# Side-chain substitutions in a minibinder against Escallonia carbonic anhydrase

One phenylalanine on a strand of this target, carbonic anhydrase from Escallonia, meets two parts of our 64-residue starting binder at once: a strand that pairs with its backbone and a helix that lies alongside. All structures and binding outcomes here come from a prediction model, and none has been measured.

Target sequence: MHFLLLFCILGKFYSKYPDYYRELAERQSPKFLVVACSDSRVCPSNILNFRPGEAFMTRNIANMVPRFDQVRHTESGAVIEYAVTALEVEIIMVIGHSRCGGIQALMTQPDDGTTTLIVPALASKQLLDTEAHWESVNNSLVNLLTYPYVQHGVANKKLHLMGGYYDFTVGSFQLWGFNLGMKDLLHL

Starting binder: MAERLKRVLAKYAGVTVLGPEETPNGAMFLIIIDLEEVAEAYPDITPQDVIREVVEEVLEVLRQ

Predicted structure:
């Protein structure tokens, strides 16, 4: 029985982080909302080295954000509203990744007029894999701007939207954003 | 923005800043992080630590 060793380990752990975990028990104040794919090979906390409390997260197939719908309340819409209005996150990051099964399924489906996620018919599937995932991220970023509280936060420079792309096949991470002027926002 | 990001991120090996590029959604900046090059340049930290530092630097620039 190693009671003394266990007691020492717990004491050292608690003394290292007592205020951090105590504060988390009281409230959360994440700087980030992350929208990422449910793919088991992608872990946003590992990619961006998040500790507990640093990021609010939602995950779904193909990291999708629907357009704002005042009538039909979505799970994604509720997460976005809470993150922006209640938690006051500073950044929303939509993270795509290589070899996403959901994007691959969309690329092989007949066009039924659903979204702009369908890749233009000018390149082979192999050449479009990164572009299709990048287009999916960008479609979600554009759809985020249809949410009134997101548009307000961006216009006031209190909220920033970013795309990310994690390519685990070659070992890279891409990060991008858009410089939107007041004129650009008025035309949305 | 892209030019300021190029200056701020110039200290990172394996990090490339591109832009501005005109798009229908406005002028875009793009940052590419090569995780192998980062791992070689910074063996004492993880590539994810560098990704996180880059994201924090970008956010600081955007706050201006």
């Amino acid at each position: 029985m190693h009671f003394l060793l266990l007691f020492c380990i717990l004491g050292k752990f608690y003394s290292k982080y007592p205020d951090y975990y105590r504060e988390l028990a009281e409230r959360q104040s994440p700087k980030f909302l992350v929208v990422a794919c449910s793919d088991s090979r992608v872990c946003p906390s590992n990619i961006l080295n998040f500790r507990p409390g640093e990021a609010f997260m939602t995950r779904n197939i193909a990291n999708m954000v629907p357009r704002f719908d005042q009538v039909r309340h979505t799970e994604s819409g509720a997460v976005i509203e809470y993150a922006v209005t209640a938690l006051e996150v500073e950044i929303i990051m939509v993270i795509g990744h290589s070899r996403c099964g959901g994007i691959q399924a969309l690329m092989t489906q007949p066009d039924d007029g659903t979204t702009t996620l369908i890749v233009p018919a000018l390149a082979s599937k192999q050449l479009l894999d990164t572009e299709a995932h990048w287009e999916s991220v960008n479609n979600s970023l554009v759809n985020l701007l249809t949410y009134p509280y997101v548009q307000h936060g961006v216009a006031n420079k209190k909220l920033h939207l970013m795309g990310g792309y994690y390519d685990f096949t070659v070992g890279s991470f891409q990060l991008w954003g858009f410089n939107l002027g007041m004129k650009d926002l008025l035309h949305l | 923005m892209a030019e300021r990001l190029k200056r701020v991120l110039a200290k990172y090996a394996g990090v490339t800043v591109l832009g501005p590029e005109e798009t229908p959604n406005g002028a875009m900046f793009l940052i590419i992080i090569d995780l192998e090059e980062v791992a070689e340049a910074y063996p004492d930290i993880t590539p994810q630590d560098v990704i996180r530092e880059v994201v924090e630097e970008v956010l600081e620039v955007l706050r201006q």

That phenylalanine is target Phe173. Binder residues 29–33 run along its strand, while the binder helix spanning Gln48 to Arg63 covers target Phe32, Leu48 and Met93. Every substitution is in the binder, and each mutant is compared with the reference, the best design so far.

## p.Leu62Asn

p.Leu62Asn is a large predicted loss for binding. Binder Leu62, late in the helix, rests against target His160. Asparagine still reaches that ring, but binder Phe29 loses target Met162, and binder Leu59 shifts from target Lys31 to Ile91. A small polar amide is probably a poor substitute for leucine's hydrophobic surface.

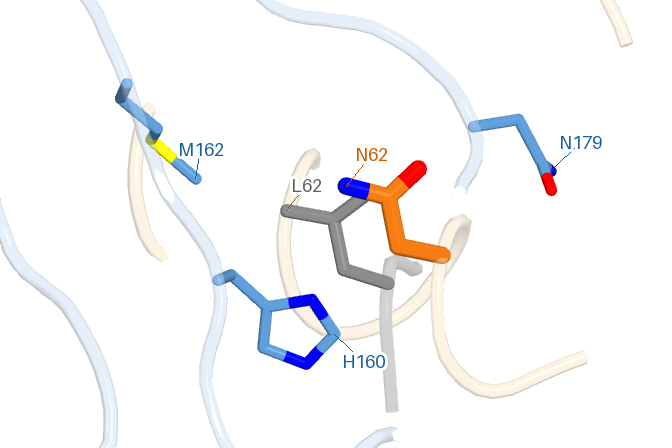
p.Leu62Asn near target His160 and Met162, with the old side chain gray, the new one orange and target residues blue. Dashes in these pictures mark polar contacts in a single prediction; the text goes by what most predictions agree on, which may be fewer bonds.

## p.Ile51Glu

With p.Ile51Glu, predicted affinity falls far below the reference. In the binder helix, Ile51 touches target Leu48 and Phe173. Glutamate keeps only Phe173, and binder Arg52 loses its hydrogen bond to the target Leu48 backbone. The likely cost is placing a charge among nonpolar groups that cannot replace the water around it.

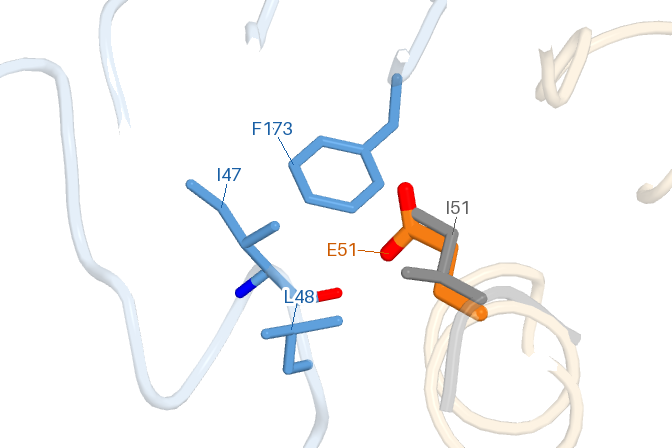
p.Ile51Glu with target Ile47, Leu48 and Phe173.

## p.Arg52Phe

The p.Arg52Phe mutant binds more weakly than the reference in the model. Binder Arg52 forms a salt bridge with target Glu54 and hydrogen bonds to the backbone of target Leu48 and Asn49. Phenylalanine keeps contact with target Phe50 and adds Phe32, but that apparently cannot repay the lost polar bonds.

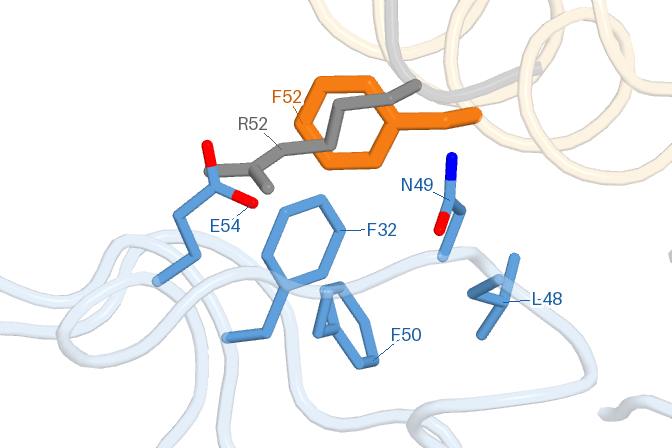
p.Arg52Phe with target Phe32, Leu48, Asn49, Phe50 and Glu54.

## p.Phe29Met and p.Leu35Pro

For p.Phe29Met with p.Leu35Pro, the model expects binding to fall. At one end of the binder strand, Phe29 lies against target Met162, Trp176 and Gly177 and bonds to the Gly177 backbone; methionine only grazes the area. Just past the other end, binder Leu35 makes a backbone hydrogen bond with target Gly171, which proline, lacking an amide hydrogen, loses. Either change could be responsible.

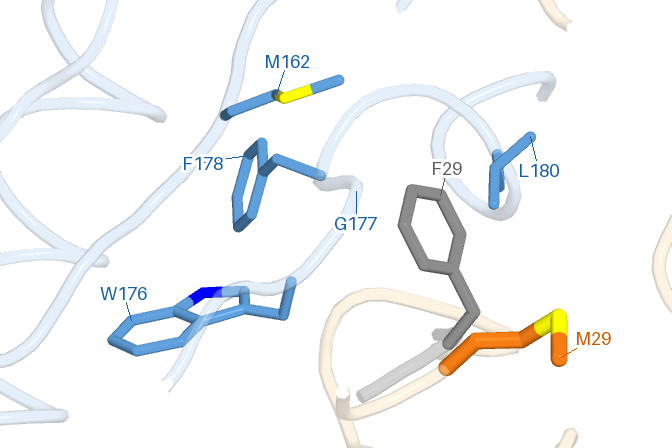
p.Phe29Met with target Met162, Trp176 and Gly177.

## p.Phe29Leu

Per the model, p.Phe29Leu probably impairs recognition of the target. Leucine merely brushes target Leu175, Trp176 and Gly177, without the Met162 contact or the backbone bond. This substitution stands alone, so it suggests that hydrophobicity is insufficient here and the broad, flat ring matters.

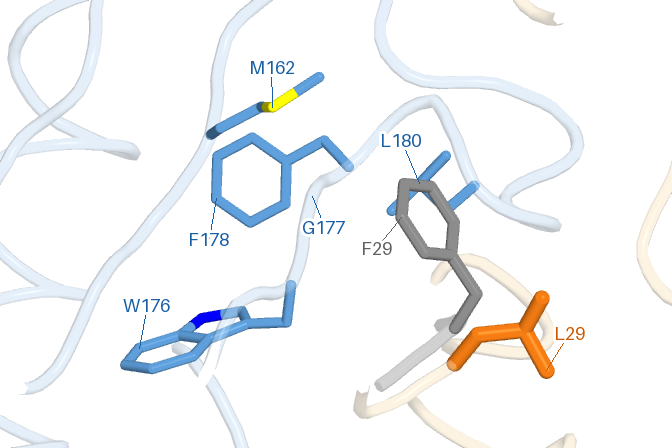
p.Phe29Leu with target Met162, Trp176 and Gly177.

## p.Phe29His and p.Val55Trp

The form carrying p.Phe29His and p.Val55Trp is predicted to perform far worse than the reference. Binder Val55, in mid-helix, sits among target Phe32, Leu48, Met93 and Leu175. Tryptophan may overfill that space, and histidine is more polar than the ring it replaces. The model cannot place this mutant reliably, so both explanations remain conjecture.

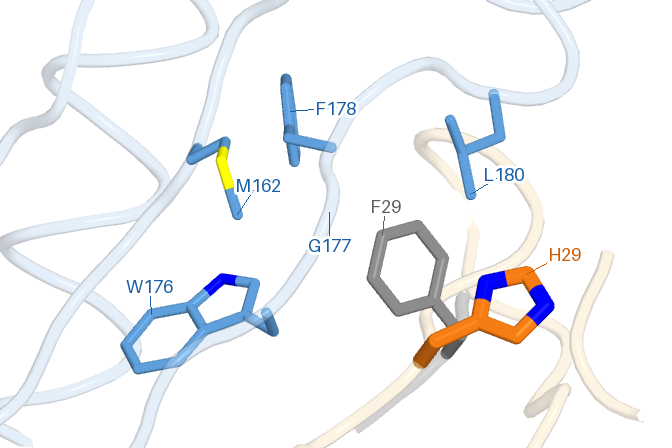
p.Phe29His with target Met162, Trp176 and Gly177.

## p.Ile33Met

p.Ile33Met is predicted to be binding-neutral. Both side chains touch target Phe173, and the backbone hydrogen bond to it survives. Strand pairing uses main-chain atoms, which may explain the tolerance. The reference remains the starting design.

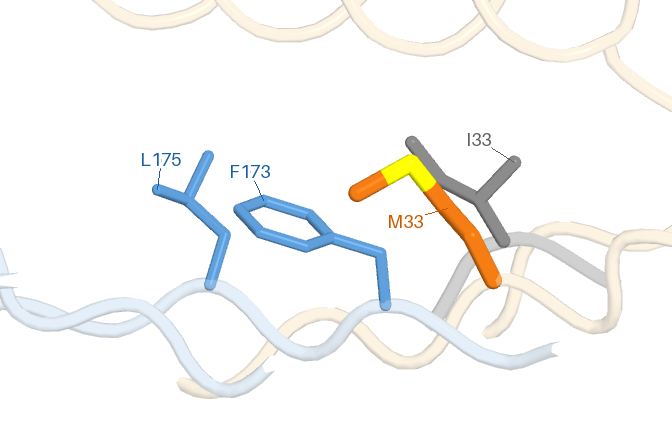
p.Ile33Met with target Phe173 and Leu175.

## p.Leu35Phe and p.Val55Leu

With p.Leu35Phe and p.Val55Leu, predicted affinity rises. Binder Phe35 keeps leucine's contacts with target Gly171 and Ser172 and extends to Tyr166 and Phe173. Binder Leu55 reaches target Phe50 in place of Phe32, retaining Leu48, Met93 and Leu175. Fuller nonpolar packing plausibly outweighs the loss of binder Arg52's hydrogen bonds to the target backbone, though neither substitution can be credited alone. Both enter the reference.

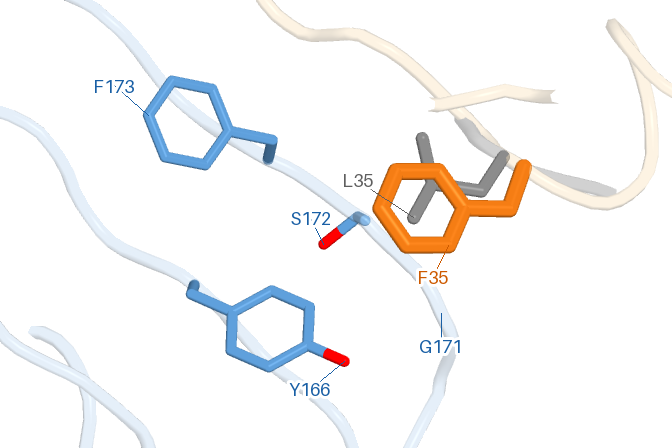
p.Leu35Phe with target Tyr166, Gly171, Ser172 and Phe173.

## p.Asp49Arg

The p.Asp49Arg mutant and the reference bind about equally in the model. Binder Asp49, early in the helix, hydrogen-bonds to target Asn49, whereas arginine makes only a glancing contact. Tolerance of both the lost bond and the reversed charge suggests a position exposed to water.

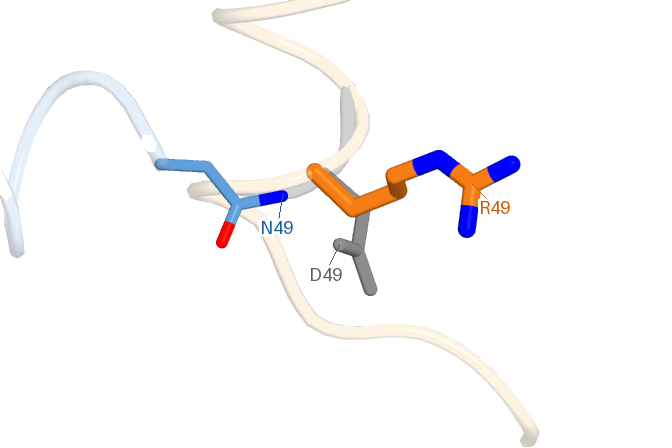
p.Asp49Arg with target Asn49.

## p.Asp49Asn

For p.Asp49Asn, the model expects binding to hold. The neutral amide also gives up the hydrogen bond to target Asn49, further evidence that this bond contributes little. The reference keeps its aspartate.

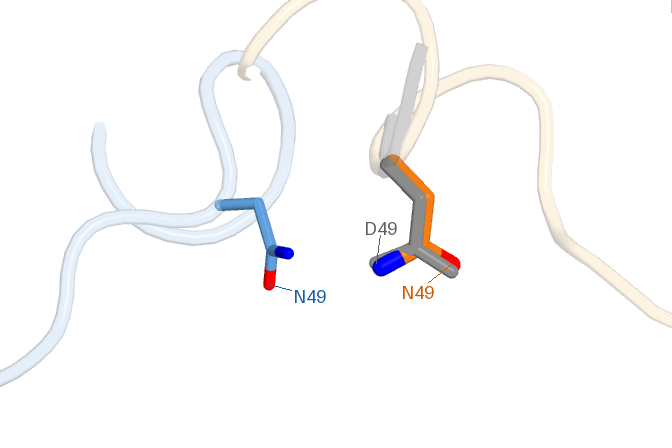
p.Asp49Asn with target Asn49.

## p.Met28Pro

Per the model, p.Met28Pro probably enhances recognition of the target. In the loop before the binder strand, Met28 touches target Trp134, Trp176 and Phe178; proline sits against Gly177 and Asn179 instead. Binder Pro24 now meets Trp134, and binder Ala27 trades its backbone bond with Asn179 for contact with Trp176. Proline's restricted backbone may favor this loop arrangement. The mutant becomes the reference.

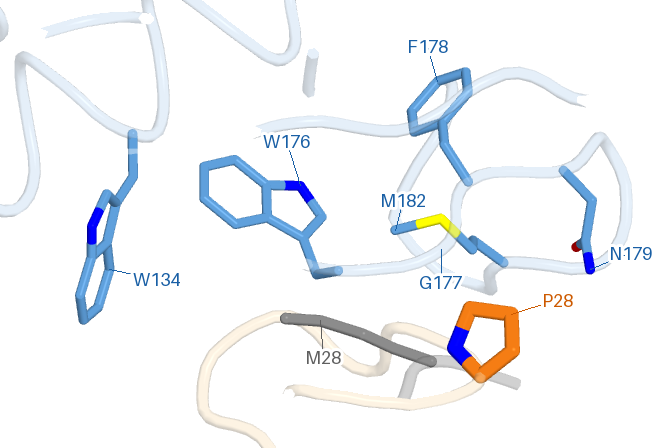
p.Met28Pro with target Trp134, Trp176, Gly177, Phe178 and Asn179.

## p.Glu36Arg

The p.Glu36Arg form is predicted to perform on a par with the reference. Binder residue 36, in the helix after the strand, scarcely reaches target Gly171 with either side chain, so its charge probably has little to act on.

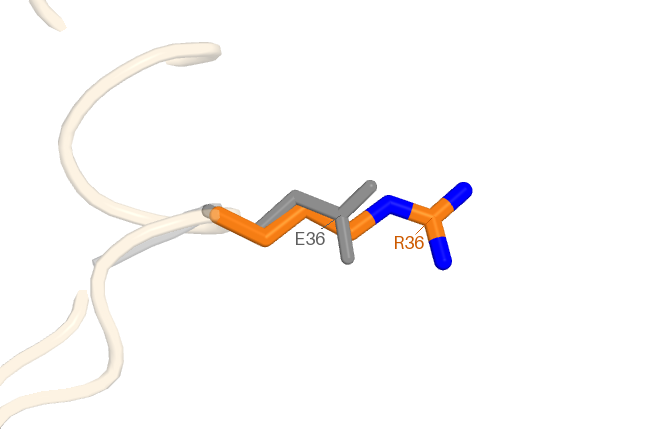
p.Glu36Arg, with no target residue near enough to be drawn.

## p.Leu62Tyr

p.Leu62Tyr is binding-neutral in the prediction. Tyrosine keeps leucine's contacts with target Ile91 and His160 and adds Met162, while binder Leu55 loses target Leu48 and Leu175. Read alongside the asparagine mutant, this suggests that position 62 needs substantial nonpolar surface but accepts different shapes.

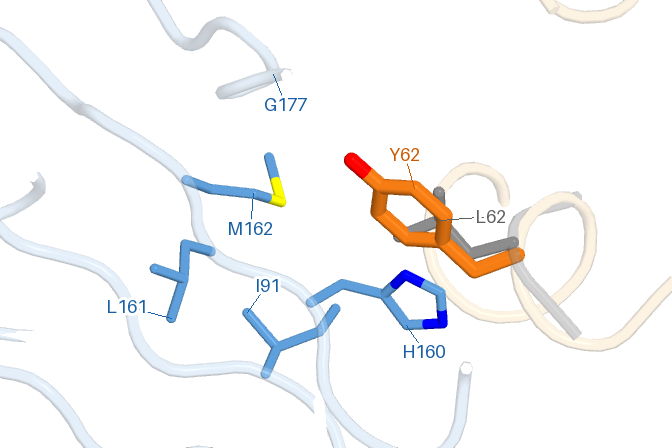
p.Leu62Tyr with target Ile91, His160 and Met162.

## p.Pro28Asp and p.Leu62Tyr

With p.Pro28Asp and p.Leu62Tyr, predicted affinity stays level. Binder Tyr62 again adds target Met162. Binder Asp28 hydrogen-bonds to target Asn179 and the Gly177 backbone, and the loop gains further backbone bonds, but binder Pro24 leaves target Trp134. Since tyrosine alone is neutral, these polar bonds seem to offset what proline offers. Neither substitution is kept.

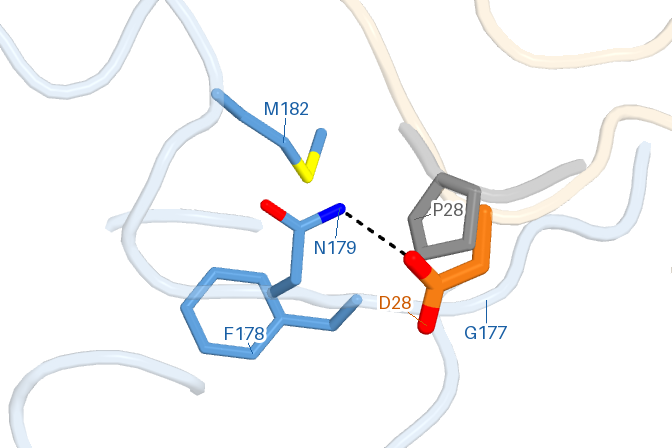
p.Pro28Asp with target Gly177, Phe178 and Asn179.

## p.Pro28Phe and p.Leu55Phe

The mutant with p.Pro28Phe and p.Leu55Phe binds far more weakly than the reference in the model. Binder Phe28 touches the same target residues as proline. Binder Phe55 adds target Phe173 to leucine's contacts, which in this reference include Phe32. However, binder Ile51 loses Phe173, and binder Arg52 loses target Leu48 and Phe50. The ring may crowd out its neighbors, although removing the proline could also contribute.

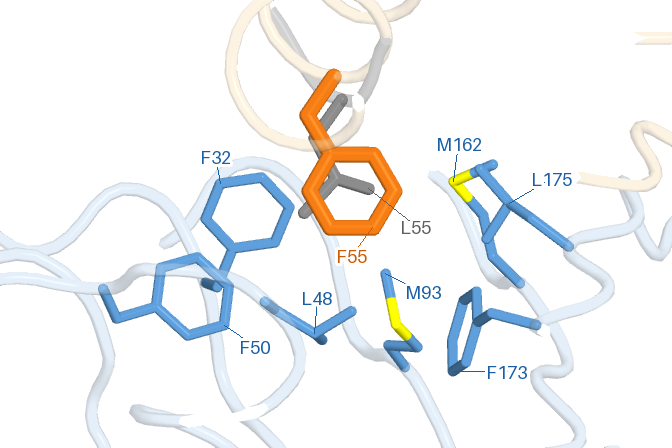
p.Leu55Phe with target Phe32, Leu48, Phe50, Met93, Phe173 and Leu175.

## p.Phe35Val and p.Arg63Tyr

For p.Phe35Val with p.Arg63Tyr, the model expects binding to fall sharply. Binder Val35 retains only target Gly171, uncovering Tyr166, Ser172 and Phe173. At the helix end, binder Arg63 forms a salt bridge with target Glu90, though it lies near the positive target Lys31. Tyrosine exchanges this for packing and hydrogen bonds to the backbone of target Glu90 and Lys158. The lost ring, the lost bridge or both may explain the drop.

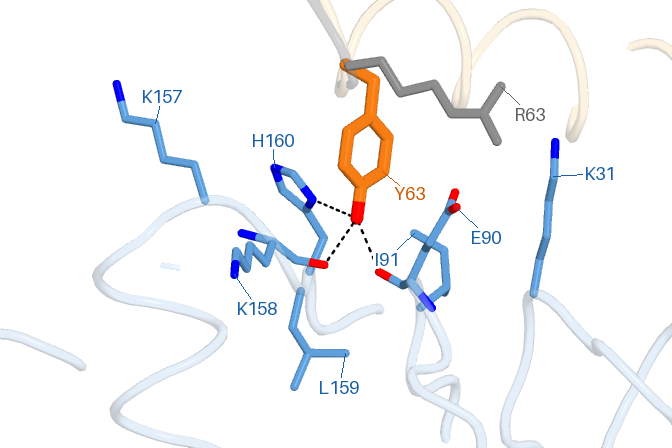
p.Arg63Tyr with target Lys31, Glu90, Lys158 and His160.

## p.Pro28Gly and p.Leu55Ile

Per the model, p.Pro28Gly with p.Leu55Ile probably impairs recognition of the target. Binder Gly28 hardly meets target Gly177 and Asn179 and may loosen the loop. Binder Ile55, branched closer to the backbone than leucine, keeps target Phe32 and Leu48 but misses Phe50, Met93 and Leu175. The two effects cannot be separated.

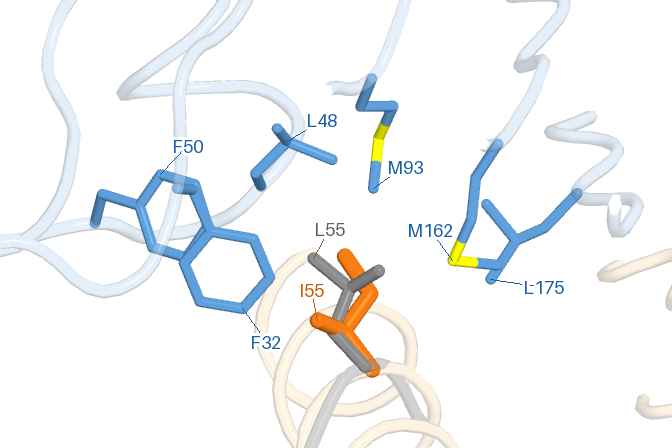
p.Leu55Ile with target Phe32, Leu48, Phe50, Met93 and Leu175.

## p.Phe29Thr and p.Phe35Ser

The form carrying p.Phe29Thr and p.Phe35Ser is predicted to perform far worse than the reference. Binder Thr29 only skims the target strand. Binder Ser35 adds a hydrogen bond to the target Gly171 backbone but loses Tyr166, Ser172 and Phe173. Small polar side chains probably cannot replace the aromatic surface at the two ends of the binder strand.

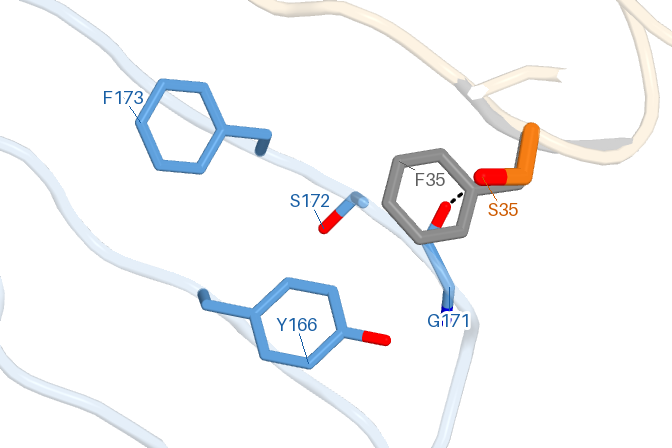
p.Phe35Ser with target Tyr166, Gly171, Ser172 and Phe173.

## The resulting design

The best design carries p.Met28Pro, p.Leu35Phe and p.Val55Leu. It is predicted to bind far better than the starting binder, and its interface is modelled with confidence.

Final binder: MAERLKRVLAKYAGVTVLGPEETPNGAPFLIIIDFEEVAEAYPDITPQDVIREVLEEVLEVLRQ

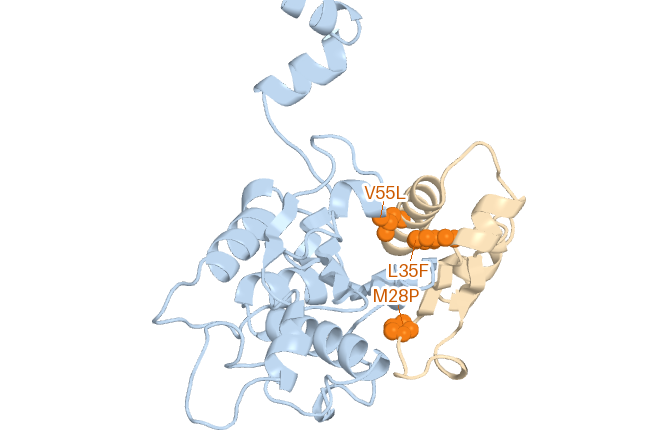
The final complex, with the target pale blue, the binder pale orange and side chains that differ from the start as orange spheres.

## What this target wants from a binder

The predictions favor a binder strand paired with the target backbone at Phe173, Leu175 and Gly177, with an aromatic ring near each end. Binder Phe29 covers target Met162 and Trp176, and binder Phe35 covers target Tyr166 and Phe173. In the preceding loop, proline at 28 is favored over methionine, and aspartate appears tolerated.

Along the binder helix, they favor nonpolar Ile51 against target Leu48 and Phe173, Leu55 in the hydrophobic pocket around target Met93, and leucine or tyrosine at 62 beside target His160. Binder Arg52 and Arg63 supply salt bridges to target Glu54 and Glu90. Evidence for positions 35, 55 and 63 comes only from paired substitutions, so it is less certain.

The predictions argue against a negative charge at binder position 51, a small polar residue at 62, and replacing Phe29 or Arg52. More tentatively, they disfavor shrinking residue 35 or placing an aromatic ring at 55. Positions 33, 36 and 49 accept the changes tried, with no predicted gain.